# Minibinder variants against a polymerase beta nucleotidyltransferase domain protein

The binder covered a mostly helix-and-strand surface, where aromatic and aliphatic side chains lay among threonines and acidic residues. This surface belonged to a polymerase beta nucleotidyltransferase domain-containing protein from Gammaproteobacteria. All structures and binding effects here were computed, and none is an experimental finding.

Target sequence: MVDLHPLFLSLKKVLQQQGLSVEVYIFGSALYERFPNDIDILVIYSTSDELLFIKSQLFQISLDYPLDIYYMTLDEVNELDFINTTKAVHLEAIIKR

Starting 63-residue minibinder: MNVPKKDRKTFEEIKRLAIEFFDNGEDPKIGAQMAALLKKVSKHTQKLALIFIYGQWRNRQRQ

The binder engaged through its third helix. Its His44, Leu48 and Ile51 together covered target Phe82, Thr85 and Thr86, while its Tyr54 lay against target Met72, Glu76 and Leu80. Binder Lys47 and Arg58 formed salt bridges with target Asp81 and Glu76, respectively. Each candidate was made from the best design so far, called the incumbent.

1. With Leu50→Val and Arg58→Glu, the binder was predicted to bind more loosely than the incumbent, which stayed. Binder Leu50 had made no lasting contact, but Arg58 had hydrogen-bonded to target Tyr45 and paired with Glu76. The candidate could not be placed reliably. Repulsion between the two glutamates was a plausible cause, though the mutations were not separated.

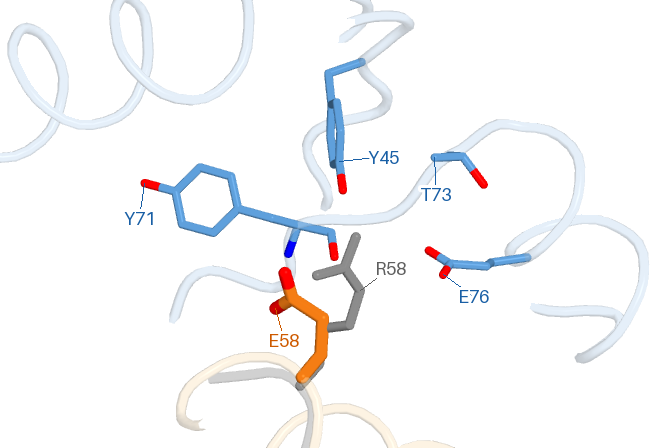
Arg58→Glu near target Tyr45 and Glu76, with the old side chain gray, the new one orange and target residues blue. Here and below, any dashes link polar atoms that lie close in one sampled model; the text goes by what most predictions agree on, which may be fewer bonds.

2. Judged against the incumbent, the Lys47→Asp and Arg62→Leu candidate had a firmer predicted hold, and both mutations were carried forward. Binder position 47 lost its salt bridge to target Asp81, and binder His44 left target Thr85. Where Arg62 had lacked a steady partner, Leu62 packed against target Leu51 and made a backbone hydrogen bond with target Lys55. These additions may have outweighed the losses.

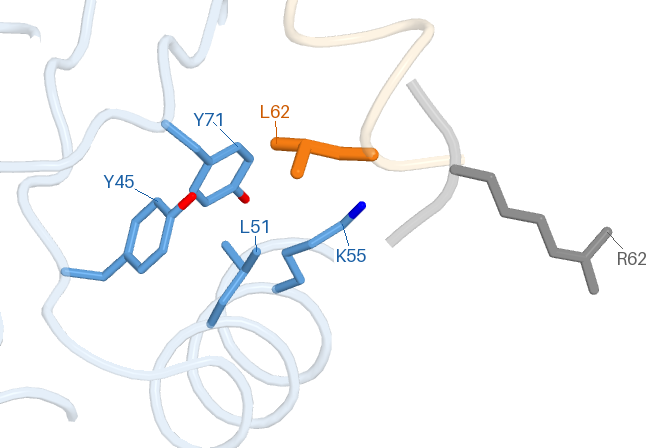
Arg62→Leu beside target Leu51, Lys55 and Tyr71.

3. Carrying Arg58→Lys, the binder was predicted to be far stronger, and it became the incumbent. Lysine kept arginine's contacts with target Tyr45 and Glu76 and added a hydrogen bond to the backbone of target Tyr71. Binder His44 also returned to target Thr85. The compact ammonium group probably fitted this polar site better than the broad guanidinium.

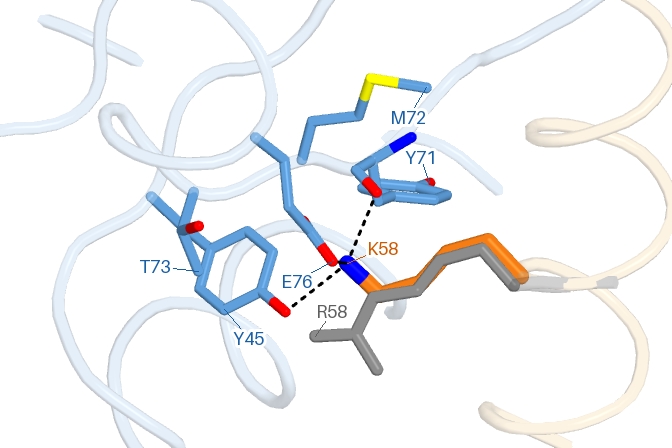
Arg58→Lys among target Tyr45, Tyr71 and Glu76.

4. The computed binding outlook for Gln63→Phe was negative, and the incumbent stood. Neither side chain held a steady contact with the target from this last position of the binder, so the contacts did not explain the loss.

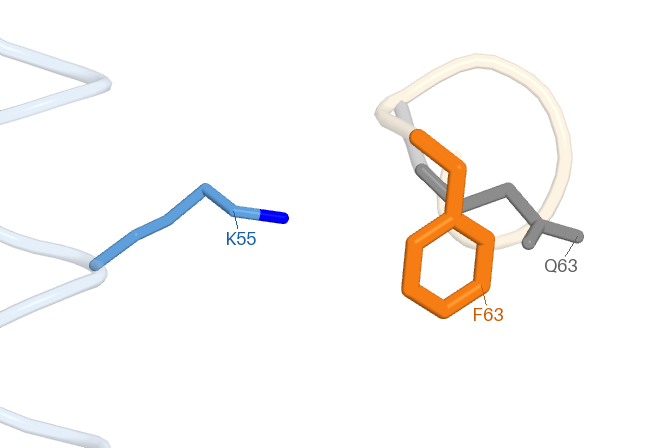
Gln63→Phe with target Lys55.

5. Leu48→His with Phe52→Val amounted to a predicted loss for binding and was set aside. Binder position 48 still rested on target Thr85 and Thr86, and position 52 still grazed target Tyr70, but binder Met1 lost a contact with target Phe27. A polar ring at 48 or a smaller side chain at 52 could have been responsible.

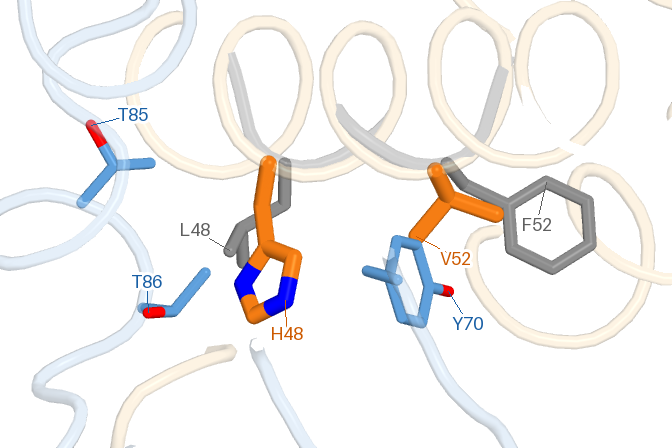
Leu48→His and Phe52→Val near target Tyr70, Thr85 and Thr86.

6. With Ile51→His and Tyr54→Met, binding was modelled as far looser, and the incumbent remained. Binder Ile51 had packed against target Phe82 and Thr85, while Tyr54 had combined packing on target Met72, Glu76 and Leu80 with a hydrogen bond to Glu76. No dependable pose emerged. Histidine is more polar than isoleucine and methionine lacks tyrosine's ring and hydroxyl, so either may have hurt.

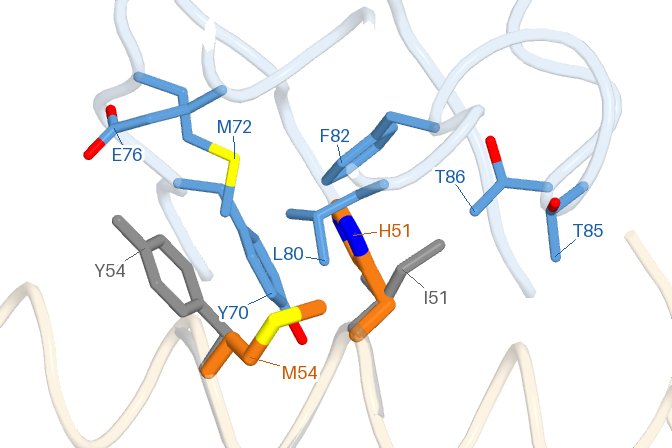
Ile51→His and Tyr54→Met laid onto the earlier design's pose, near target Met72, Glu76, Leu80 and Phe82.

7. Against the incumbent, the His44→Asp and Asp47→Lys candidate's predicted hold was neither firmer nor looser, and it was not adopted. Binder position 44 gave up its packing on target Thr85, while Lys47 restored the salt bridge to target Asp81. The effects may have cancelled, or both may have been small.

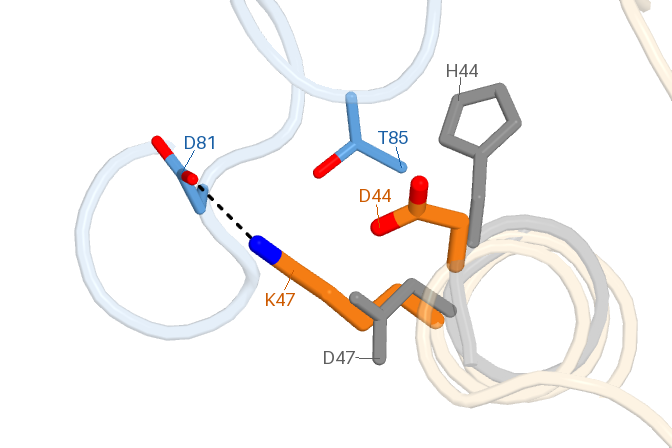
His44→Asp and Asp47→Lys beside target Asp81 and Thr85.

8. Carrying Ile51→Trp and Gly55→Leu, the binder was expected to be far weaker, and neither mutation was kept. Binder Ile51 had sat against target Phe82 and Thr85, with Gly55, one turn along, just reaching target Tyr70 and Met72. The candidate's placement was uncertain. Both mutations added bulk, which may have kept the helix from seating.

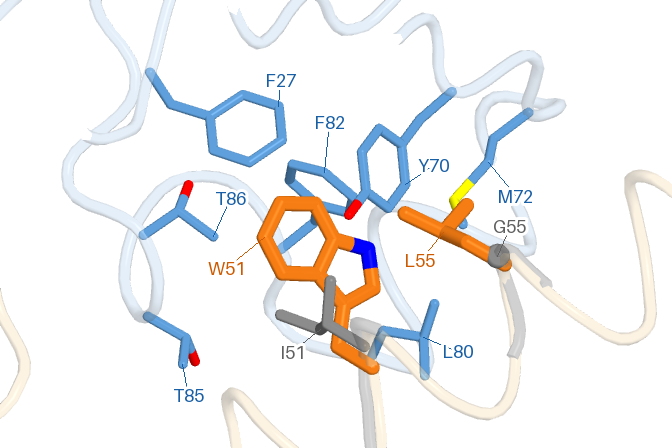
Ile51→Trp and Gly55→Leu laid onto the earlier design's pose, near target Tyr70, Met72 and Phe82.

9. For His44→Asn with Lys58→His, the predicted binding outlook was strongly negative, leaving the incumbent in place. Binder His44 had leaned on target Thr85, and Lys58 had linked target Tyr45, Tyr71 and Glu76. No trustworthy complex was obtained. Histidine, shorter and mostly uncharged, would probably struggle to replace lysine, although Asn44 may have contributed.

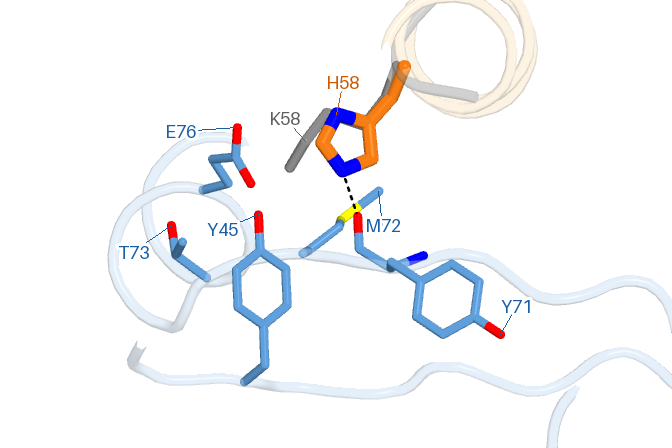
Lys58→His with target Tyr45, Tyr71 and Glu76.

10. Ile51→Tyr with Asn59→Leu came out as a large predicted loss for binding and was dropped. Binder Asn59 had only brushed target Ile69 and Tyr71, whereas Ile51 had nestled against target Phe82 and Thr85. As with the earlier ring substitutions at 51, no reliable pose resulted. This suggested a site suited to a compact aliphatic residue, but each had come with a second mutation.

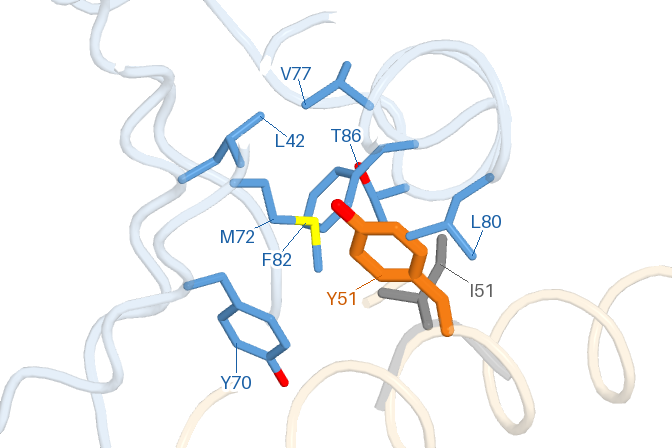
Ile51→Tyr laid onto the earlier design's pose, near target Met72, Leu80 and Phe82.

11. With Leu48→Val, predicted binding was on par with the incumbent, which was retained. Leucine had covered target Thr85 and Thr86, while the shorter valine scarcely reached Thr85. Binder His44 also lost its packing there, and binder Met1 gained a contact with target Tyr70. Position 48 evidently tolerated a smaller nonpolar residue.

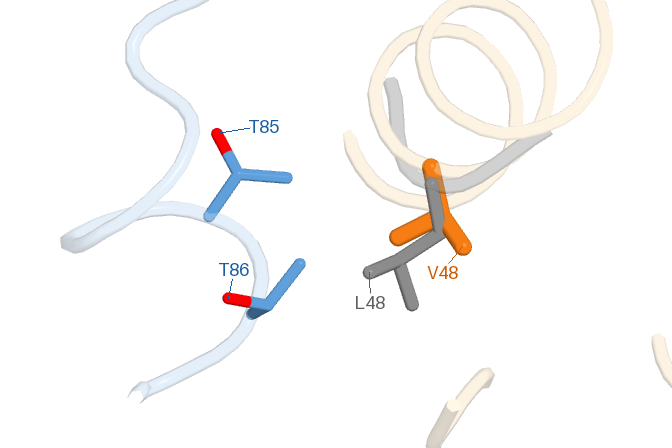
Leu48→Val beside target Thr85 and Thr86.

12. Judged against the incumbent, the Met1→Phe and Ala32→Lys candidate had much the same modelled hold and was not taken forward. Binder Phe1 kept the contact with target Phe27 and added Tyr70, and binder Asn2 gained packing on target Thr86 and a hydrogen bond to the Thr85 backbone. Position 32 stayed off the interface. Contacts from a probably mobile chain end may have been worth little.

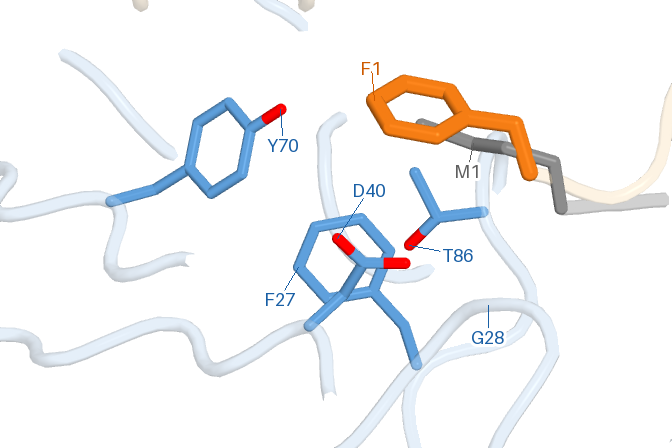
Met1→Phe near target Phe27, Tyr70 and Thr86.

13. Carrying Met1→Leu, the binder was predicted to bind about as well as the incumbent, so methionine stayed. Leucine preserved the packing on target Phe27 and also reached target Thr86. Several hydrophobic side chains seemed to serve similarly here.

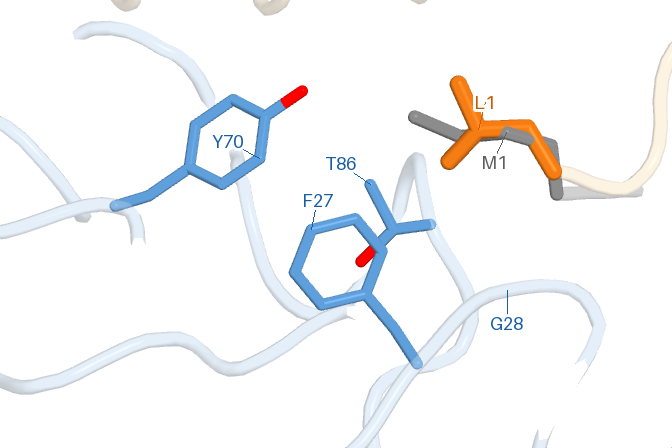
Met1→Leu near target Phe27 and Thr86.

14. The computed binding outlook for Asn2→Glu was neutral, and the incumbent was unchanged. Binder Asn2 had no consistent partner, and glutamate only skimmed target Gly28. Binder Met1 came away from target Phe27, again suggesting that this end contributed little.

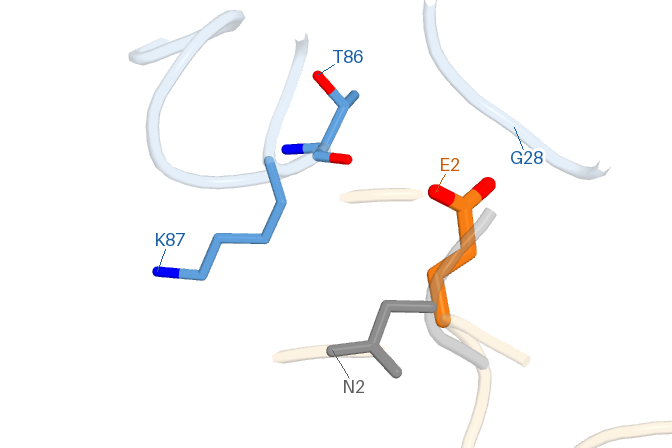
Asn2→Glu with target Gly28, Thr86 and Lys87.

15. Asp47→Lys with Gln61→Glu was a non-event for predicted binding and was not retained. Binder position 47 exchanged a glancing contact with target Thr85 for the salt bridge to Asp81, while position 61 engaged nothing steadily in either form. As in candidate 7, restoring the bridge brought no net benefit, perhaps because water screened the charges.

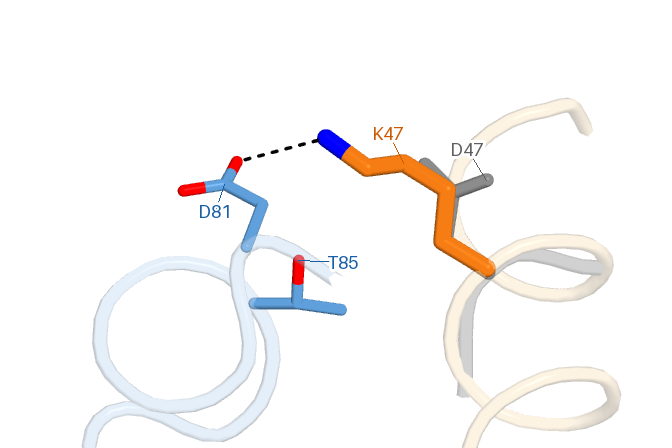
Asp47→Lys beside target Asp81 and Thr85.

16. With Ala32→Phe, the binder was predicted to be level with the incumbent and did not replace it. This position lay in the binder's second helix, where neither alanine nor the much larger ring made sustained contact with the target.

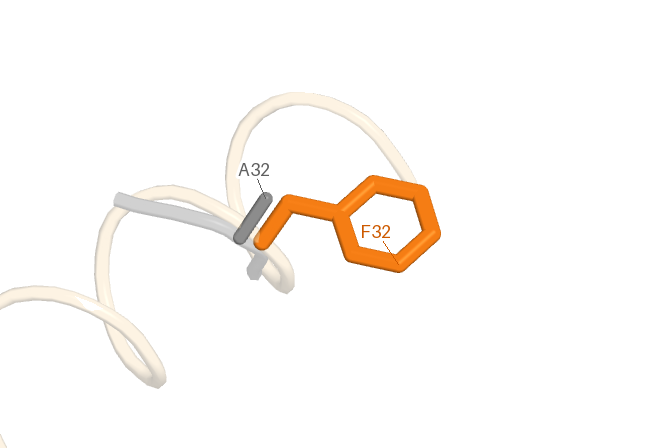
Ala32→Phe, with no target residue close enough to be drawn.

17. Against the incumbent, the His44→Thr and Leu48→Thr candidate's predicted hold was far looser, and it was set aside. Binder position 44 lost its packing on target Thr85, and position 48 went from covering target Thr85 and Thr86 to grazing Thr85. Candidate 11 had tolerated similar losses, so contacts alone did not explain the drop. Threonine resembles valine in size but is polar, which may have mattered at 48, though Thr44 could not be excluded.

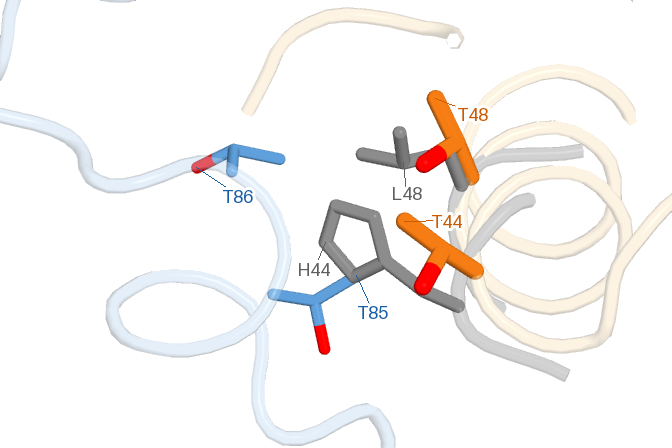
His44→Thr and Leu48→Thr near target Thr85 and Thr86.

The best design overall was candidate 3, which carried Lys47→Asp, Arg58→Lys and Arg62→Leu. It had a confidently modelled interface and was predicted to bind far better than the start.

Final sequence: MNVPKKDRKTFEEIKRLAIEFFDNGEDPKIGAQMAALLKKVSKHTQDLALIFIYGQWKNRQLQ

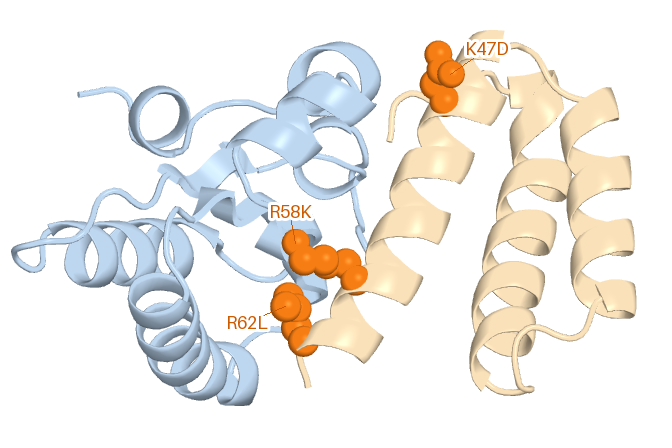
The whole final complex, with the target pale blue, the binder pale orange and side chains that differ from the start as orange spheres.

The predictions favored an interface carried by binder positions 48, 51, 54, 58 and 62, along one face of the third helix. The clearest preference was for lysine at 58, joining target Tyr45, Glu76 and the Tyr71 backbone. Position 48 suited a nonpolar leucine or valine near target Thr85. Less certainly, since the evidence came from paired mutations, the predictions favored isoleucine at 51 against target Phe82, tyrosine at 54 across target Met72, Glu76 and Leu80, and leucine at 62 against target Leu51 and Tyr71. Binder His44 and Leu50 added flanking contacts with target Thr85 and Leu80, respectively.

The changes to avoid, also judged from pairs, were glutamate or histidine at 58, rings at 51, loss of the tyrosine at 54, bulk at 55 and polar residues at 48. Phenylalanine at 63 was disfavored on its own. The mutations tried at binder positions 1, 2, 32 and 61, and restoring the salt bridge from 47, made little difference to predicted binding.